How can a binder grip a surface where greasy side chains, loop backbone and negative charges lie side by side? That is the problem posed by this site on a DUF5666 domain-containing protein from a Marinimicrobia bacterium. Nonpolar groups gain from being covered, while polar groups need new partners if they lose their water. The binder here is a nanobody (VHH). All structures and binding effects described are computed, not measured.

Target sequence: MRKLFFIAVLFIFVVCEDEEEPLEEPLCNIKATLEDYSDLDGCGFVIMLKDSTILEIGDYDEEPDFSFRDGMAVNISYEQMESIATICMVGPIVRITCMEKNGNDG

Starting nanobody: QLQLVESGGGLVQAGGSLRLSCTASGSYEAMGWFRQGPGKEREFVASIRVSSGRTYYADSVKGRFTISRDNAKNTLYLQMNSLKSEDTAVYYCAAVAEGSTSRYLDHWGKGTRVTVSS

In silico complex, binder last:
């Protein structure tokens, strides 16, 4: 009778579902490379996608906790920022919604 | 007092070519082309840096469009080849004035219309 009040086993299974990392965090799954464009006015590091699309970084939801290096591999997610034209002029301007180092770069 | 005047727009059949020009009335550090199609936001097309001569292209125009400049005429060109119906837009020239401290482009031409018929 009181063992039914320890639905802790059911709560443990529910907790396991609640505590598992949801796939929402792994939305940071676009492979890209950071490239140093600091020799261009209004540019700093930009993002090179696999298809050679260049993205200018306009903003971050959360600033990365690592230093950028030219050629560094990253995984990202982003949203295009519309109605903005900057002096960088290398491609679309984006807000980075997630950025993580690729494990290859240590 | 930088002013920009575009020319060269017109009607062309798909697969055809046009050359746009933008003449500047002052000194600039960089120039580029943007376009706005019907019911769409303005988008980047191509740019060139004065100091390095480096060029940059939107992925949608790579291999078809070529940006260049003539320093003696203070003129920017956009050679557009293999035109498609989705290239239909008003094309704007924009520039970074020499000595500008603004992050945003604030020197724009009035635009030149390109219509690509199928």
């Amino acid at each position: 009778m009181r063992k039914l009040f320890f639905i802790a086993v059911l709560f443990i299974f529910v907790v396991c579902e609640d505590e598992e990392e949801p796939l929402e965090e792994p939305l940071c799954n676009i492979k890209a490379t950071l490239e140093d464009y600091s020799d261009l006015d209004g540019c700093g590091f930009v993002i090179m996608l696999k298809d050679s699309t260049i993205l200018e970084i306009g903003d971050y939801d959360e600033e990365p906790d690592f230093s950028f290096r030219d050629g560094m591999a990253v995984n990202i997610s982003y949203e295009q920022m519309e109605s903005i034209a900057t002096i960088c002029m290398v491609g679309p301007i984006v807000r980075i919604t997630c950025m993580e180092k690729n494990g290859n770069d240590g | 007092q930088l002013q920009l005047v575009e020319s060269g727009g017109g009607l062309v059949q798909a697969g055809g070519s046009l050359r746009l020009s933008c003449t500047a009335s002052g000194s600039y550090e960089a120039m580029g082309w943007f376009r706005q199609g019907p019911g769409k936001e303005r988008e980047f097309v191509a740019s060139i840096r004065v100091s390095s001569g480096r060029t940059y292209y939107a992925d949608s125009v790579k291999g078809r469009f070529t940006i260049s400049r003539d320093n003696a005429k203070n003129t920017l060109y956009l050679q557009m080849n293999s035109l498609k119906s989705e290239d239909t837009a008003v094309y704007y020239c924009a520039a970074v004035a020499e000595g500008s401290t603004s992050r945003y482009l604030d020197h724009w031409g009035k635009g030149t219309r390109v219509t690509v018929s199928s």

Numbering runs sequentially along each chain and follows no antibody scheme. In the starting model, the nanobody's framework and its second and third binding loops (CDR2 and CDR3) meet a target loop spanning E82 to P92, along with a patch around target L40. Each mutant is made from, and compared with, the best design so far, and a mutation is carried forward only where stated.

What does Y56F, just after CDR2, do?

Prediction: Affinity rises. Binder Y56 rests against target L40 and V90; F56 keeps both and adds I54. Losing the hydroxyl probably suits this nonpolar patch. Elsewhere, binder D59 gains a hydrogen bond to target T53, and binder R103 stops packing against target T86. Y56F is carried forward.

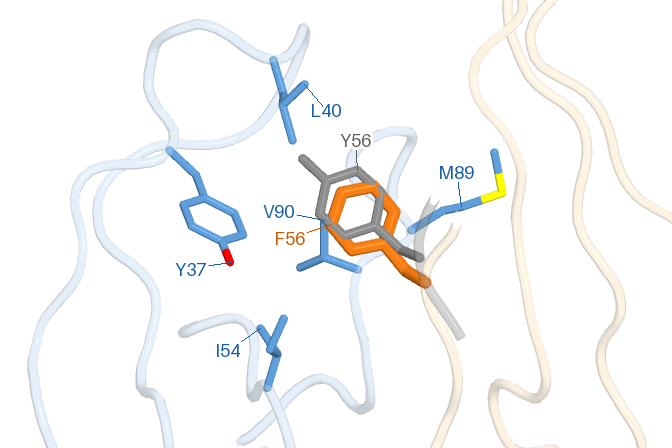
Y56F beside target L40, I54 and V90, with the old side chain gray, the new one orange and target residues blue. Dashes in these pictures mark polar contacts in a single prediction; only those that persist from model to model count as bonds in the text.

How does G32Y, in the strand following CDR1, fare?

Prediction: Affinity falls sharply. Binder G32 only grazes target M89, and with tyrosine there the complex cannot be modelled reliably. There may be no room for a ring.

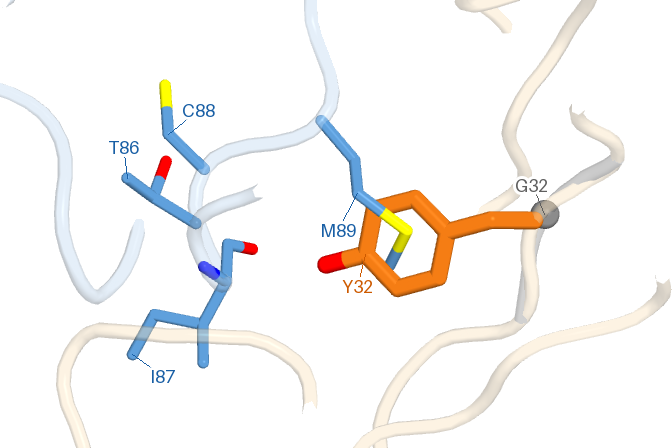
G32Y overlaid on the earlier pose, near target I87, C88 and M89.

What about arginine at the same position, G32R?

Prediction: Again, affinity falls steeply. Glycine's faint contact with target M89 gives way to an uncertain binding geometry. Arginine is flexible, but probably still too bulky.

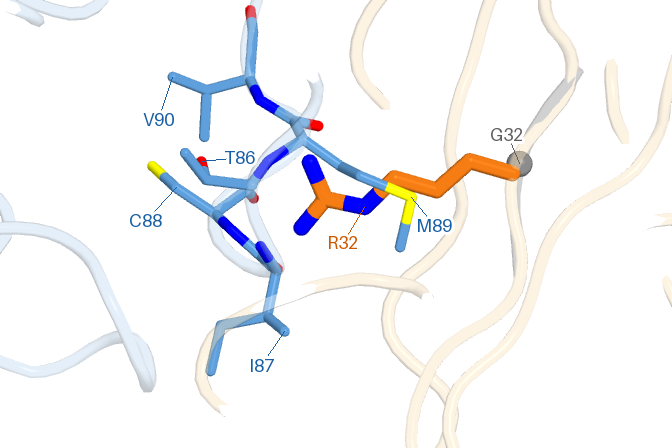
G32R overlaid on the earlier pose, with target T86 through V90.

What follows from L105F in CDR3?

Prediction: Affinity falls. Binder L105 lies against target A85, T86, I87 and M89 and forms a backbone hydrogen bond with A85. F105 retains only the packing against A85, and the nanobody shifts, separating its F34 from target M89. The flat ring seems to fit less well than branched leucine.

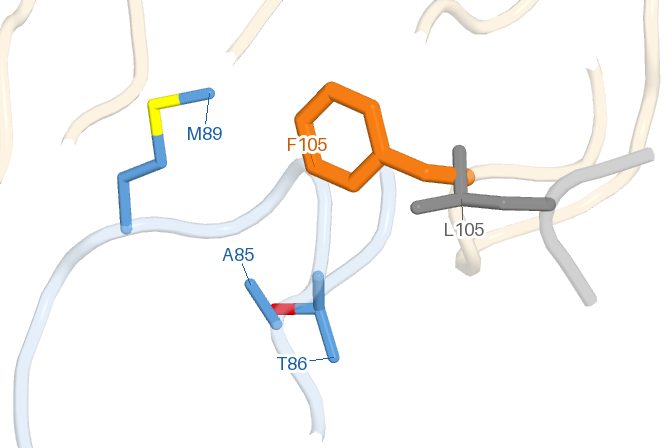
L105F near target A85, T86 and M89, with the old binder overlaid on the new pose.

How does CDR1 respond to A30R?

Prediction: The mutant's affinity falls. Binder A30 scarcely reaches target M89, whereas R30 packs against it and hydrogen-bonds to the backbone of target D41 and I87. The added contacts do not explain the loss, though stripping water from arginine may cost more than they return.

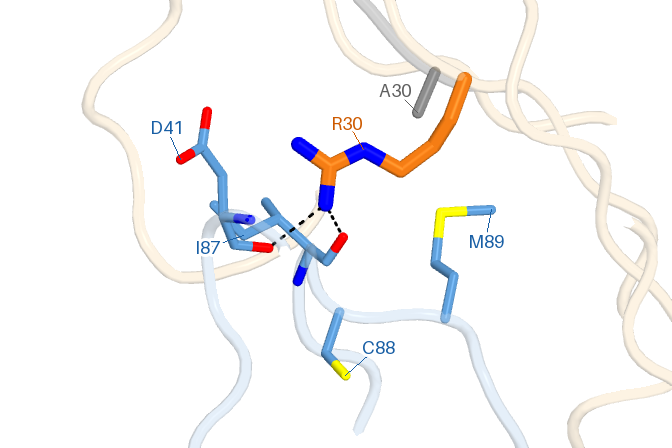
A30R with target D41, I87, C88 and M89.

What is the effect of S102T in CDR3?

Prediction: Affinity is about unchanged. Serine and threonine both just brush target I87, so the extra methyl group appears to have little to do.

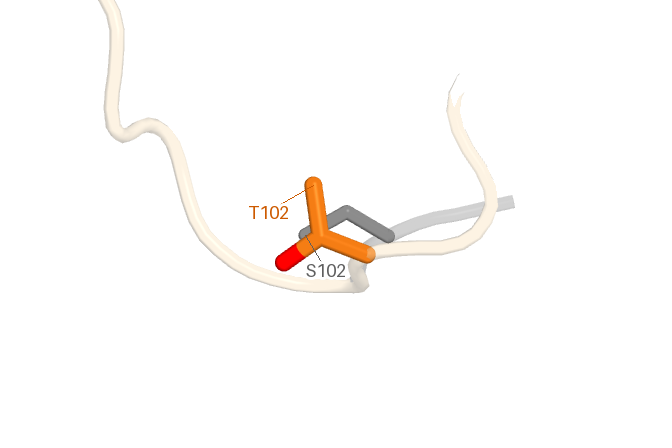
S102T, with no target residue close enough to be drawn.

What happens with R54K in CDR2?

Prediction: Affinity holds roughly steady. Binder R54 forms a salt bridge with target D39, while K54 finds no lasting partner. The bridge apparently contributes little, as is common when water competes for both charges.

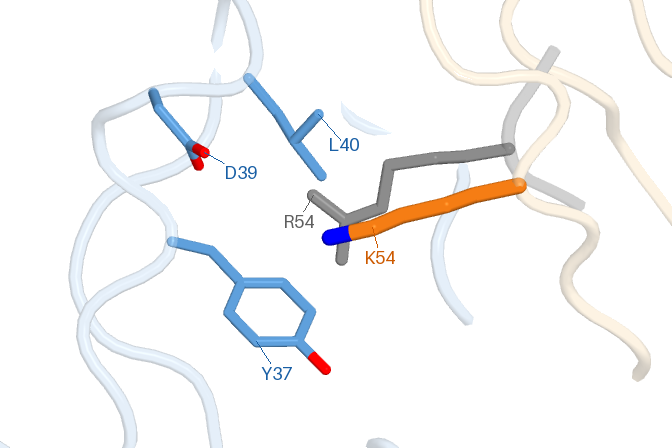
R54K near target Y37, D39 and L40.

How does S47Y, at the base of CDR2, fare?

Prediction: Affinity falls a long way. Binder S47 touches target M89 and hydrogen-bonds to its backbone. The tyrosine mutant has no dependable placement, suggesting that a hydroxyl on a large ring cannot stand in for serine's.

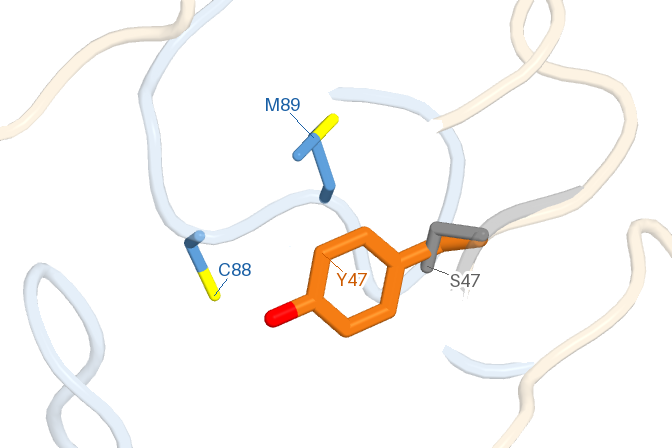
S47Y overlaid on the earlier pose, beside target C88 and M89.

What does a nonpolar side chain do in G32L?

Prediction: Affinity falls sharply. Where glycine sat at the edge of target M89, leucine yields no trustworthy complex. Aromatic, charged and aliphatic replacements all behave alike, which points to size as the problem.

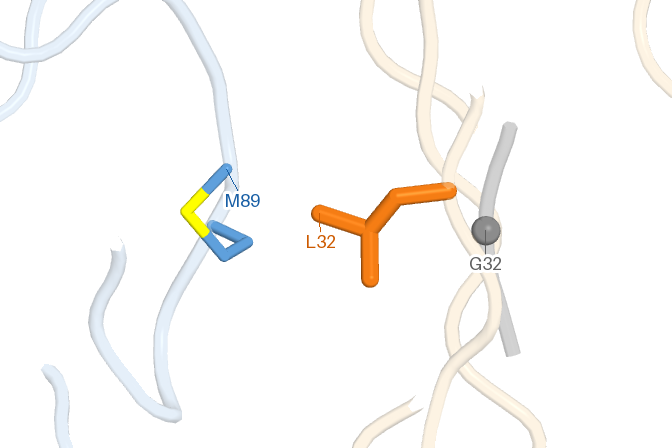
G32L beside target M89.

And the neighbouring mutation M31A?

Prediction: Affinity rises. Both methionine and alanine make only glancing contact with target M89, so the contacts offer no explanation. The smaller residue might let the nanobody's own loops settle differently. The best design so far becomes M31A/Y56F.

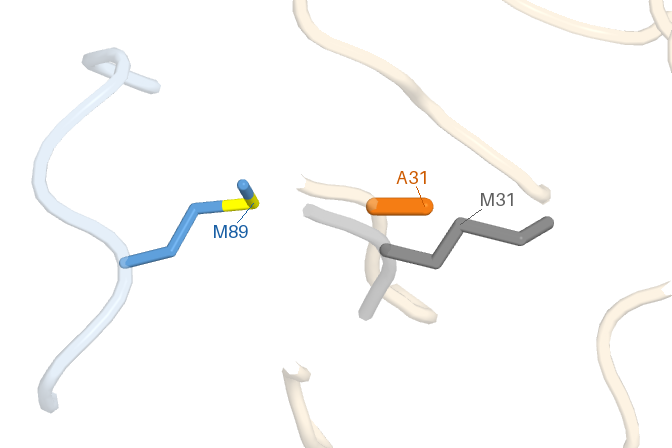
M31A beside target M89.

What comes of Y104G in CDR3?

Prediction: There is a large fall in affinity. Binder Y104 covers target I84 and T86, and the glycine mutant cannot be placed with confidence. Removing the ring probably both sacrifices that packing and loosens the loop.

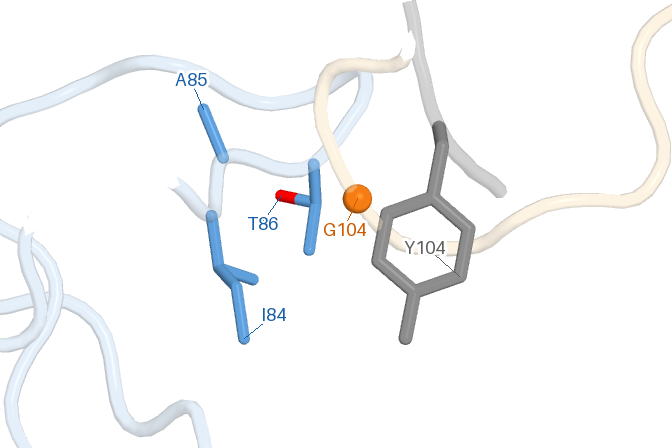
Y104G with target I84, A85 and T86.

How does A31W compare with the best design so far?

Prediction: Affinity falls. W31 packs against target M89, which alanine hardly reached. Binder R49 also gains contact with target C88, while binder R54 loses contact with target L40. Since alanine outranks both methionine and tryptophan, small size seems to matter more here than touching the target.

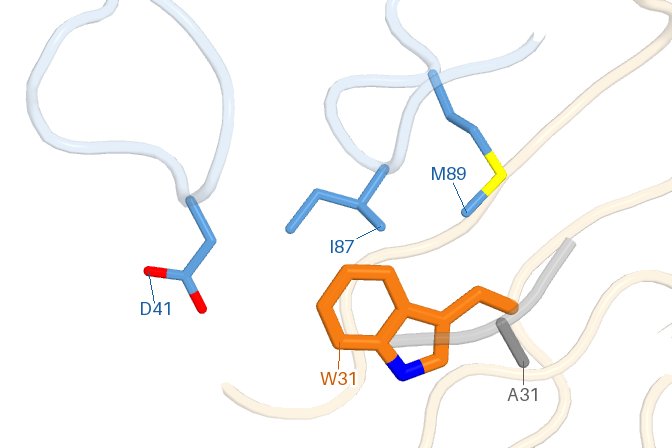
A31W near target D41, I87 and M89.

What does V96I, early in CDR3, do?

Prediction: Affinity falls with this mutation. Binder V96 sits against target I87, and I96 reaches M89 as well. The contact gained does not account for the result, although the extra carbon may crowd the loop.

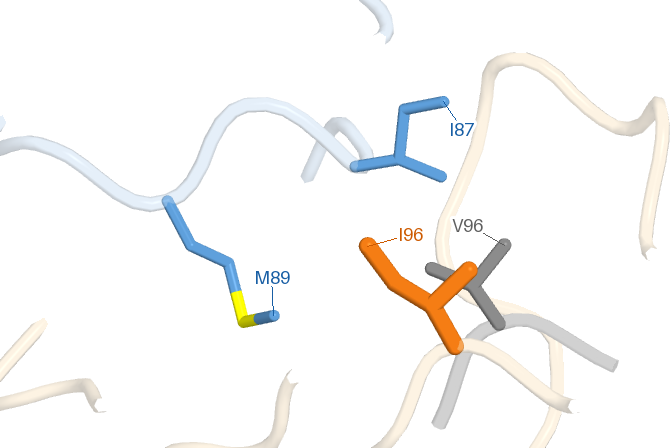
V96I beside target I87 and M89.

What happens with S47I?

Prediction: Affinity falls steeply. Isoleucine still touches target M89 but cannot make serine's hydrogen bond to its backbone. The nanobody shifts, its F34 leaving target M89 and meeting I84. Together with S47Y, this suggests a need for a small hydrogen-bonding residue.

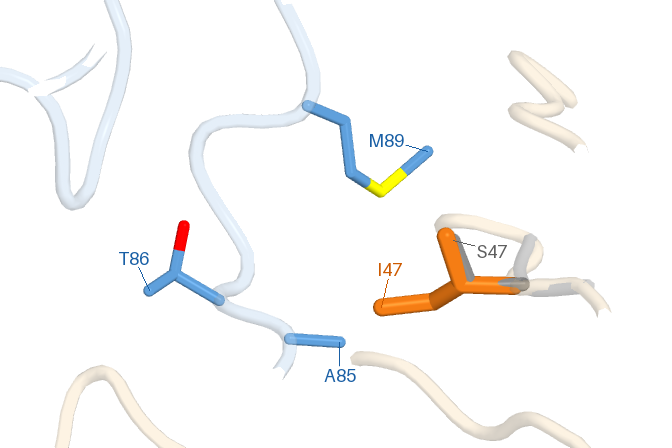
S47I near target A85, T86 and M89, with the old binder overlaid on the new pose.

How does L105W fare?

Prediction: Affinity falls far below that of the best design so far. Leucine fits along target A85, T86, I87 and M89, but tryptophan leaves the binding geometry unresolved. The larger ring does worse than phenylalanine did, consistent with limited space.

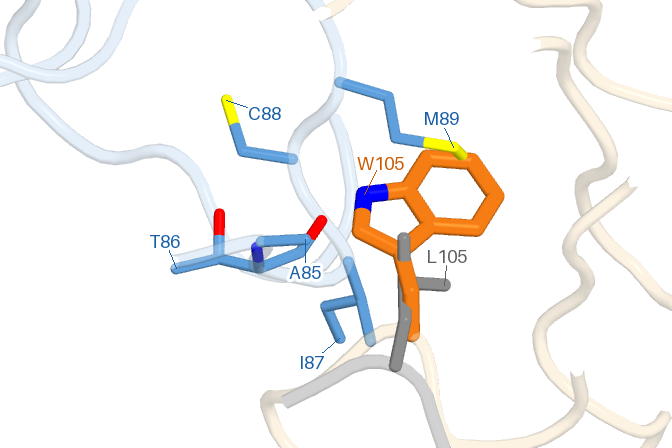
L105W overlaid on the earlier pose, with target A85 through M89.

What does a negative charge do in V96D?

Prediction: Affinity rises. Like valine, D96 packs against target I87, though it also brings its charge near target D41, which would normally be unfavorable. Binder R49 regains a hydrogen bond to the backbone of I87 seen in the starting model. Aspartate may help position that arginine, but the cause is uncertain. V96D joins M31A/Y56F.

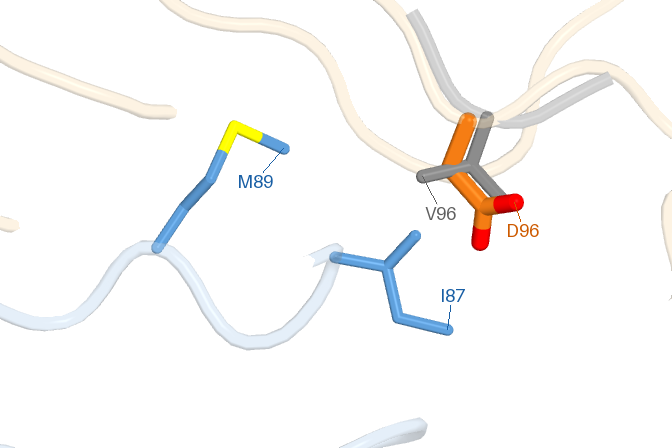
V96D beside target I87 and M89.

And a ring at that position, D96Y?

Prediction: Affinity falls sharply. Tyrosine removes the like-charge pairing and packs against both target D41 and I87, so the contacts alone do not explain the loss. As with isoleucine, added bulk may be responsible.

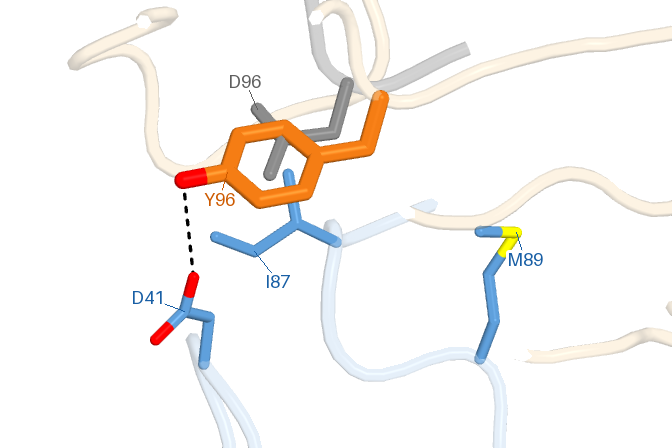
D96Y with target D41, I87 and M89.

What does the reversal F56Y do in this background?

Prediction: Affinity falls by a wide margin. F56 now contacts target Y37, L40, I54 and V90, and tyrosine keeps all but Y37. Both directions of the swap favor phenylalanine, suggesting that the hydroxyl is poorly accommodated in this patch.

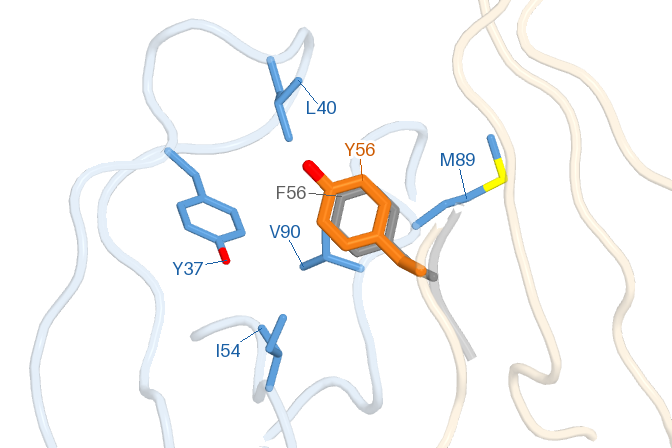
F56Y among target Y37, L40, I54 and V90.

What is the effect of R103N in CDR3?

Prediction: Affinity falls. Both residues make the same backbone hydrogen bond with target I87, leaving the loss unexplained by direct contacts. Arginine may offer longer-range attraction to this acidic target.

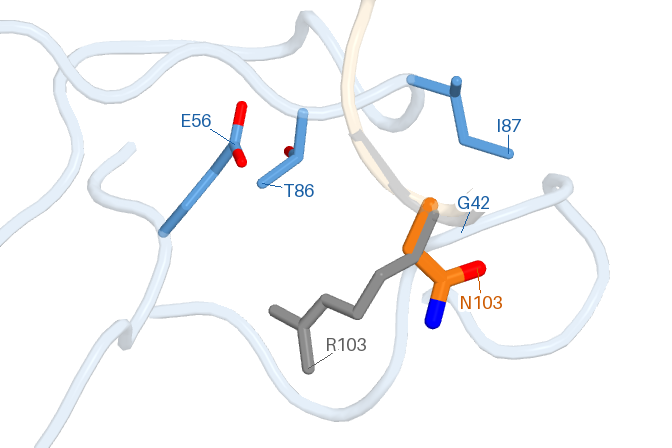
R103N near target G42, E56, T86 and I87.

The best design overall is M31A/Y56F/V96D. Its predicted affinity is far above that of the starting nanobody, and its interface is modelled with moderate confidence.

Final nanobody: QLQLVESGGGLVQAGGSLRLSCTASGSYEAAGWFRQGPGKEREFVASIRVSSGRTFYADSVKGRFTISRDNAKNTLYLQMNSLKSEDTAVYYCAADAEGSTSRYLDHWGKGTRVTVSS

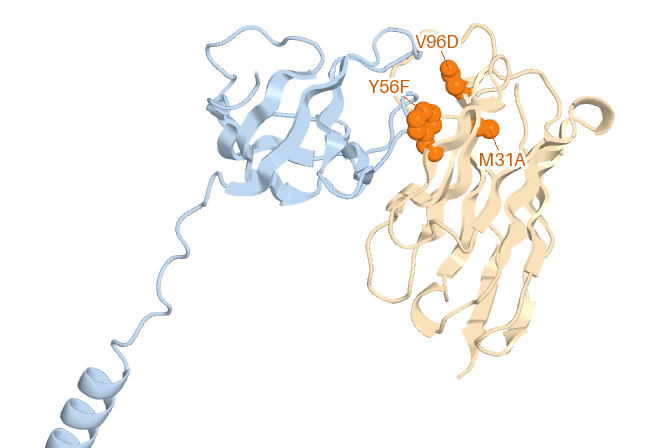
The final complex, with the target pale blue, the binder pale orange and side chains that differ from the start as orange spheres.

The predictions favor a binder that covers the target's nonpolar side chains while hydrogen-bonding to its backbone from A85 to M89. Binder S47 and R49, along with the backbones of R103 and L105, supply those bonds. Binder F34, F44, Y104, L105 and W108 pack around the loop, although F34, F44, R49 and W108 are untested by mutation.

Among the residues compared, the favored binder has phenylalanine at 56 for the patch around target L40, leucine at 105, tyrosine at 104 and arginine at 103. Near target I87 and M89 it stays compact, with alanine at 31, glycine at 32, serine at 47 and aspartate at 96. Binder positions 54 and 102 tolerate conservative swaps. The predictions argue against added bulk at 30, 31, 32, 47 or 96, aromatic rings at 105, glycine at 104 and a hydroxyl on the ring at 56.